# Side-chain swaps in a nanobody against a rhodanese domain-containing protein

Target, a rhodanese domain-containing protein from Cytophagia: MQKNTFTDISLSEMQQLRSNTDTVVVDVRESWEFEEFNEGGINIPLADIRQKRDLLDPFQTIIVICTNGVRSKVAAMDYCRVPEWADKKILHVKGGIIESV

Starting nanobody, numbered sequentially along the chain: QVQLVESGGGLVQAGGSLRLSCAASGSIASFDIVGWYRQAPGKQRDFLAVIYSDGTTNYADSVKGRFTISRDNAKNTAYLQMNSLKVEDTAVYYCAAYNRSSSSDVYWGQGTQVTVSS

Structure prediction before any mutation:
């Protein structure tokens, strides 16, 4: 039985891919961090990601981002374990907003 | 502030059809995501269908071919046409609206009951 896995991408790759209608960007930082600055997308703080999964059900590609890639890697791993999402593409912005040069 | 109100639910025999409506108090055209979900007693809320702002749609496998989502921006209303209804379609049906680029929260309606009898 194959497990769903995530793929690391760059911030610039995220900006290119997000134009697809079936693609969503999820920023897993706290709401105050998102309000201060962000790269767009839906803000779902890491602690809330399981509670708010149904917001992401409509999308075939989910791109996860945070400040430096640490919180978003945790979220990407969690999303890869959702059985109903086995056919979704899970992408992770390595280095996040600040360290993805 | 947008409020969503579902209507069109009720009791229907298996094999029958219903059309659900989701009326928005504001401009439904302002949302790039409008979707339908359902929740049966004791079960998780299930995604059914989405219509994007460009008019393209996506469906859960369980309803593909039987359900059709649409929207009428002039009437600020989204619809779910449900055909070939089965007893297992019995649930409370919810519409949702949100944008992928602006907010973590979705607007939900209060739900409408659909009961399919054998």

All structures and statements about binding here come from prediction, not experiment.

## 1. S102->G + S103->N

With S102->G + S103->N in CDR3, predicted binding was far weaker than for the starting design. The serines had only grazed target G41 and I42, respectively, yet the variant could not be placed reliably. Such faint contacts do not explain the loss.

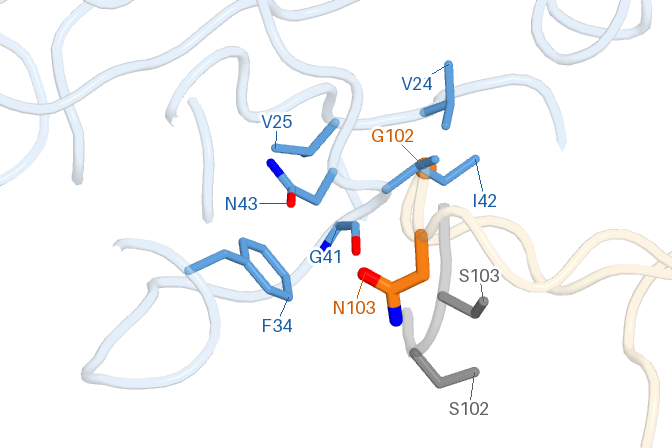
S102->G + S103->N on the earlier pose near target F34 and G41–N43, with old side chains gray, new ones orange and target residues blue. These views use one predicted model apiece and draw its polar contacts as dashes; the description keeps to bonds found in a majority of the models.

## 2. I28->L

The CDR1 swap I28->L was predicted to bind better and became the running best. Neither isomer touched the target steadily, so the effect was probably indirect. Elsewhere, binder I33 gained packing on target P58, binder Y52 on target D22, and binder D54 on target T21.

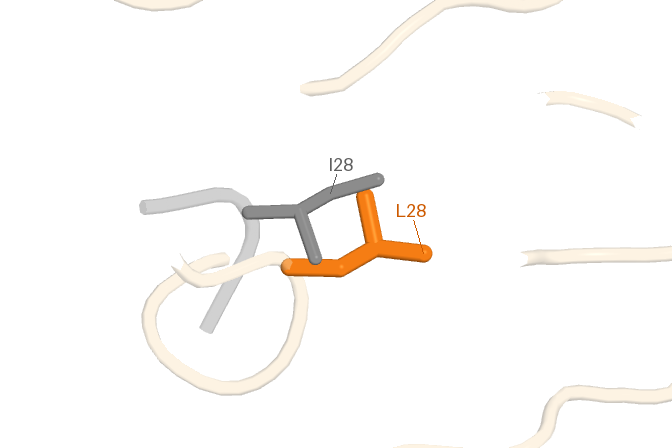
I28->L, with no target residue near enough to draw.

## 3. I33->V + Y52->E

Predicted binding fell far below the running best with I33->V + Y52->E, in CDR1 and CDR2. I33 had rested on target P58 and F59, while Y52 lay against target T21 and D22 and hydrogen-bonded to the P58 backbone. No dependable pose remained. Reduced hydrophobic cover or a carboxylate near acidic D22 could have been responsible.

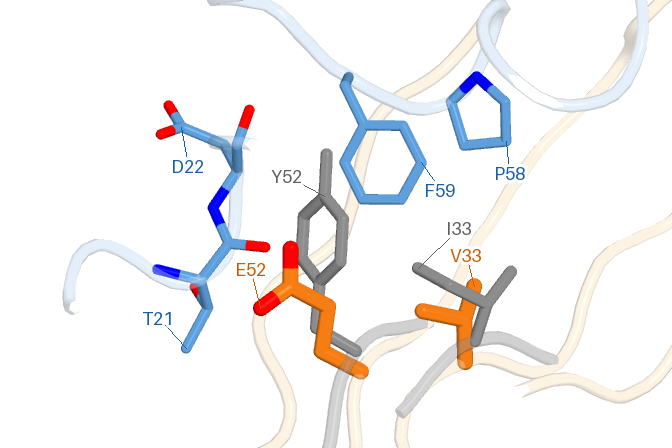
I33->V + Y52->E on the earlier pose, beside target T21, D22, P58 and F59.

## 4. S102->G

Alone, S102->G was predicted to bind far worse. The serine had merely brushed target G41 and I42, but without it the complex was uncertain. Glycine may have loosened CDR3 in this sequence background.

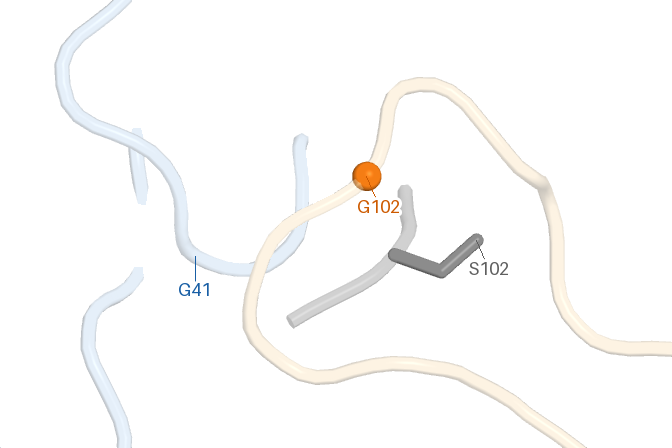
S102->G beside target G41.

## 5. Y52->F + S103->N

Y52->F + S103->N gave stronger predicted binding, and both swaps were carried forward. Without the hydroxyl, binder residue 52 lost its bond to the target P58 backbone and packed on T21 and F59, an aromatic partner well suited to phenylalanine. Binder N58 now bonded to that backbone instead. In CDR3, residue 103 moved from target N43 to F34. Neither swap could be credited separately.

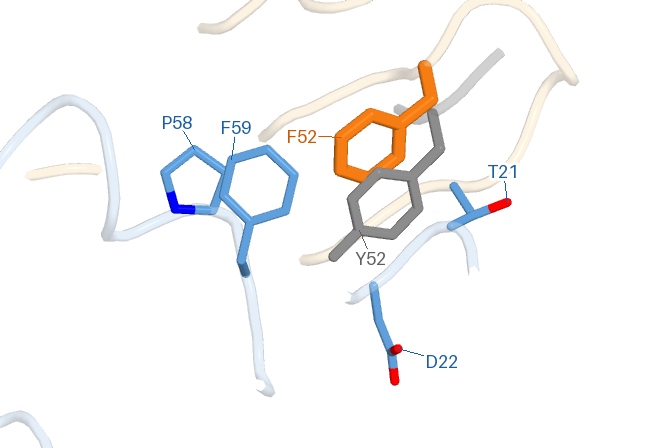
Y52->F among target T21, D22, P58 and F59.

## 6. F52->Y + S101->R

The pair F52->Y + S101->R was predicted to bind far worse. The pose shifted, and the restored tyrosine kept none of phenylalanine's packing on target T21 and F59. Serine 101 had skimmed target G41, whereas arginine found no steady partner. Since Y52 had been accommodated earlier, the bulky arginine in CDR3 was a plausible but unproven cause.

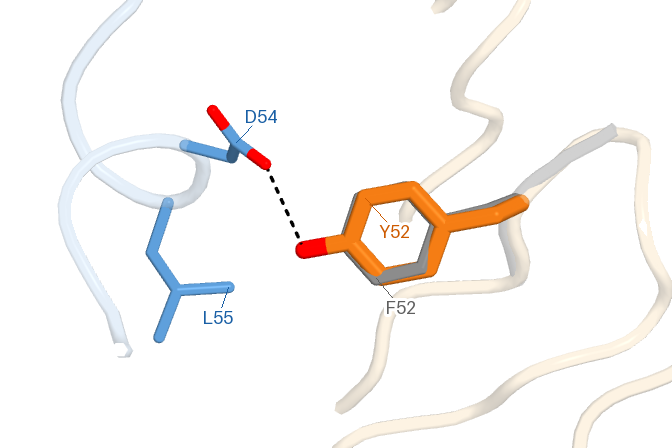
F52->Y with the old binder laid onto the new pose, near target D54 and L55.

## 7. V50->N + F52->L

In CDR2, V50->N + F52->L left predicted binding far weaker. V50 had packed on target P58, and F52 on target T21 and F59, but the variant had no trustworthy pose. A polar amide against proline and the loss of an aromatic ring may both have disrupted this largely nonpolar patch.

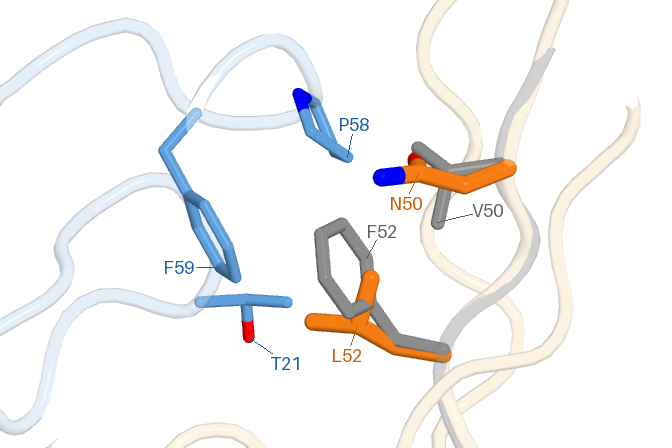
V50->N + F52->L on the earlier pose, with target T21, P58 and F59.

## 8. R100->L

The single CDR3 swap R100->L was predicted to bind far worse. The arginine had hydrogen-bonded to the backbones of target T21 and T23, packed on I42 and F59, and paired its own backbone with that of I42. Leucine yielded no reliable placement, suggesting that hydrophobic bulk could not replace arginine's reach and hydrogen-bond donors.

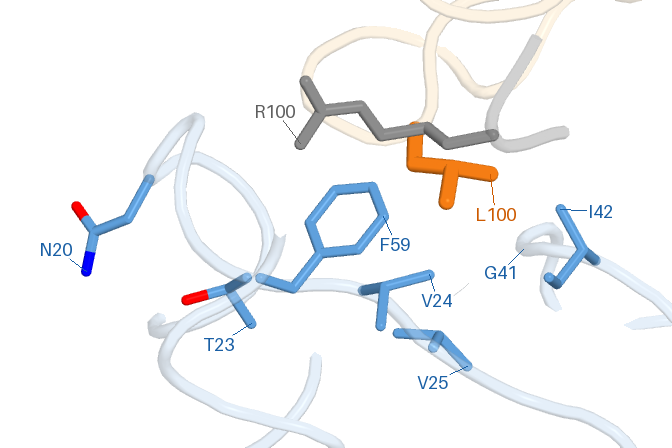
R100->L amid target N20, T23–V25, G41, I42 and F59.

## 9. N58->R + S102->G

Predicted binding strengthened with N58->R + S102->G, which became the running best. In CDR2, arginine gave up asparagine's bond to the target P58 backbone and only grazed D22 and P58, while several binder contacts with target T21 disappeared. G102, however, formed backbone-to-backbone hydrogen bonds with target G41 and N43, and binder S104 gained contacts with target I42 and K52.

Glycine's flexibility may have let CDR3 settle along the target strand. Because the same swap had been unfavorable in rounds 1 and 4, any benefit apparently depended on F52, R58 or the combined background.

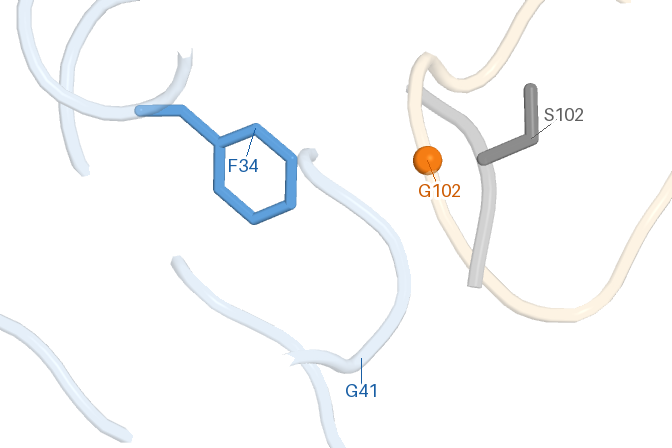
S102->G near target F34 and G41.

## 10. S104->D

With S104->D in CDR3, the nanobody was predicted to bind far worse. The serine had packed on target I42 and K52, hydrogen-bonded to the N43 backbone, and bonded to K52 through both side chain and backbone. Despite the nearby lysine, aspartate held no steady contact, perhaps because the site needed a small, neutral hydroxyl. New bonds from binder S101 and N103 to target G41 and E35 did not compensate.

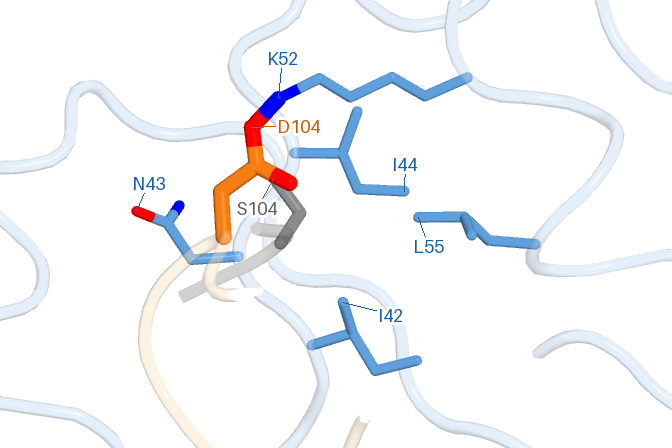
S104->D beside target I42–I44, K52 and L55.

## 11. I33->Y + Y98->F

Far weaker predicted binding followed I33->Y + Y98->F. The larger CDR1 residue packed on target P58 instead of F59. In CDR3, F98 rested on target I42 and L55 but lacked the hydroxyl that had bonded to the L55 backbone. Framework W108 also left target D54. Either swap could have contributed, and renewed contacts with target T21 did not offset them.

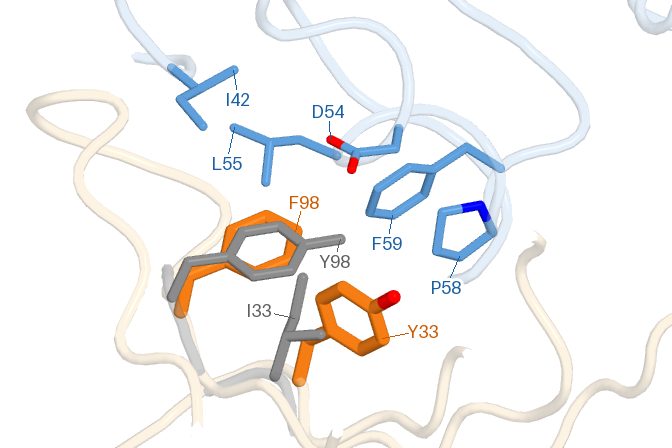
I33->Y + Y98->F with target I42, D54, L55, P58 and F59.

## 12. Y98->R + G102->E

The CDR3 swaps Y98->R + G102->E were predicted to bind far worse. The tyrosine had engaged target L55, and the glycine the backbones of target G41 and N43, but the variant had no credible pose. Charge beside the leucine, or a side chain crowding the backbone pairing, might account for this.

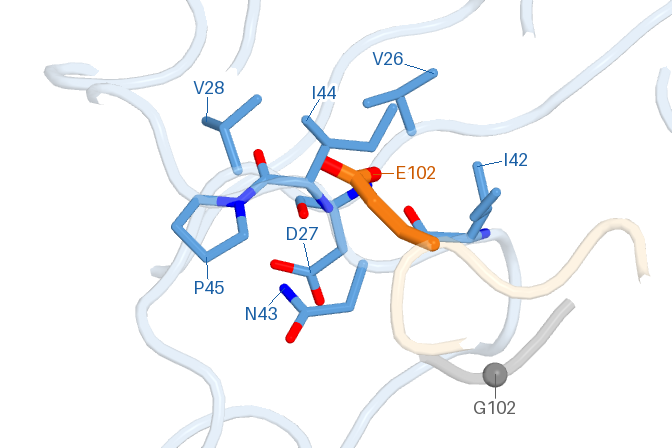
G102->E on the earlier pose, near target V26–V28 and I42–P45.

## 13. Y98->I + D105->Y

For Y98->I + D105->Y, predicted binding was far weaker. The pose moved, and I98 packed on target I42 in place of L55. Binder residue 105, previously just touching target K52, now hydrogen-bonded to E35. Binder R100 and S104 lost their bonds to the backbones of target I42 and N43, suggesting that CDR3 had slipped off the strand.

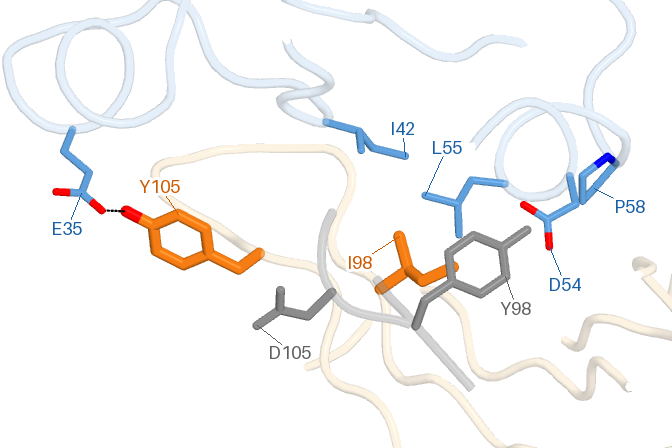
Y98->I + D105->Y with target E35, I42, D54, L55 and P58.

## 14. Y98->F + S104->G

Removing two hydroxyls through Y98->F + S104->G weakened predicted binding. F98 still packed on target L55 without bonding to its backbone, and G104 retained only its backbone bond to target K52. The decline was milder than in round 11, which shared F98, or round 10, hinting that glycine was easier to accommodate than aspartate at 104.

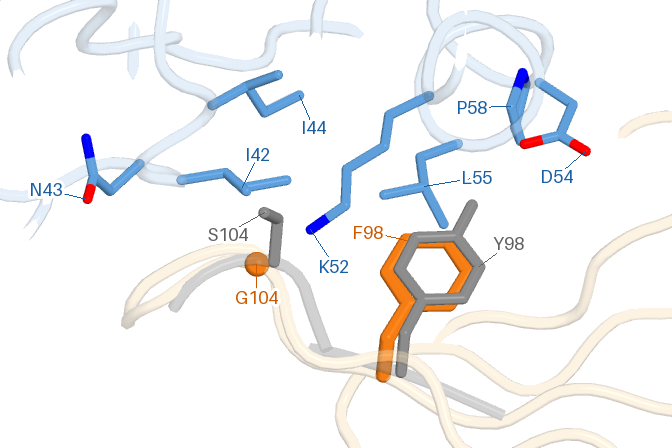
Y98->F + S104->G near target I42–I44, K52, D54, L55 and P58.

## 15. S104->R

The S104->R variant was predicted to bind far worse. Arginine abandoned serine's contacts with target I42, N43 and K52, instead packing on S31 and forming a salt bridge with E35. Binder G102 lost its bond to target N43, and binder I33 and W108 lost their packing. The long side chain probably could not fit where serine had sat.

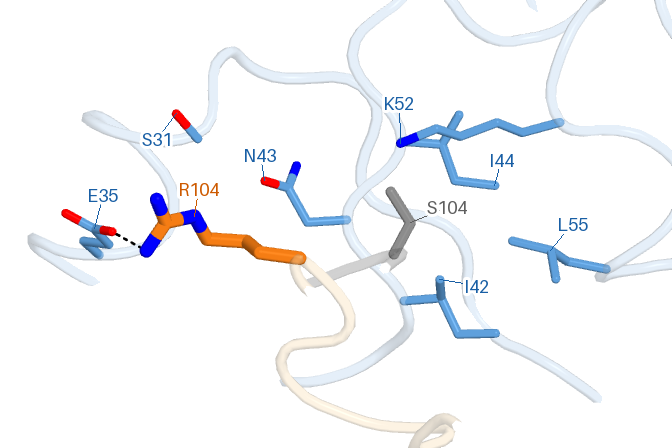
S104->R with target S31, E35, I42–I44, K52 and L55.

## 16. D54->S + D105->E

Predicted binding was weaker with D54->S + D105->E, in CDR2 and CDR3. These binder aspartates had lightly touched target T21 and K52, respectively, and neither replacement made steady contact. Binder R100 exchanged its backbone pairing with target I42 for a bond to the T21 backbone, so the cost may have been indirect.

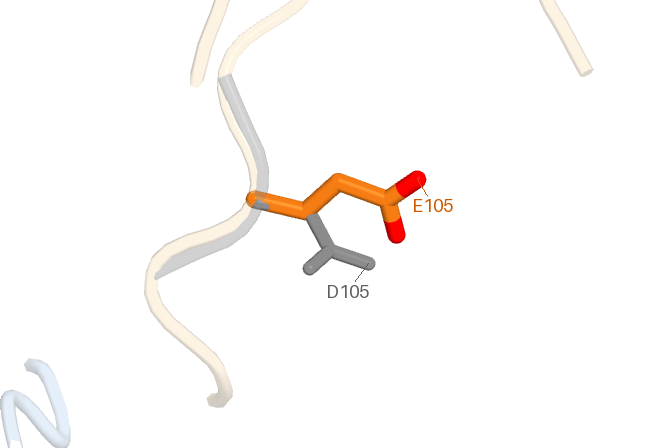
D105->E, with no target residue within drawing range.

## What the target favors

The best design came from round 9 and carried I28->L + Y52->F + N58->R + S102->G + S103->N. It was predicted to bind far better than the start, with a confidently modelled interface.

Its sequence: QVQLVESGGGLVQAGGSLRLSCAASGSLASFDIVGWYRQAPGKQRDFLAVIFSDGTTRYADSVKGRFTISRDNAKNTAYLQMNSLKVEDTAVYYCAAYNRSGNSDVYWGQGTQVTVSS

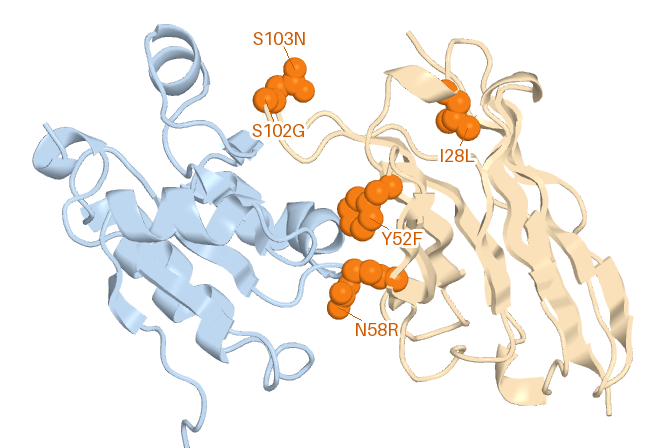
The whole final complex, with the target pale blue, the binder pale orange and changed side chains as orange spheres.

The predictions favored hydrophobic cover for target P58 and F59, supplied by binder I33, F47, V50 and F52, with R100 also lying on F59. Target L55 took packing from binder V106 and Y98, whose hydroxyl reached its backbone. Framework Y37, R45 and W108 held target D54 through a hydrogen bond, a salt bridge and packing, although these positions were never varied.

Along target G41–N43, the models favored backbone pairing by binder R100 and G102, the glycine only in the later background. Position 104 suited serine, small enough to sit between target I42 and K52 while hydrogen-bonding to N43 and K52.

The clearest things to avoid were leucine at binder position 100 and either charge at 104. Paired swaps also argued, less directly, against replacing Y98 or putting small or polar residues over target P58 and F59. New bonds to target E35 never made up for contacts lost along the strand.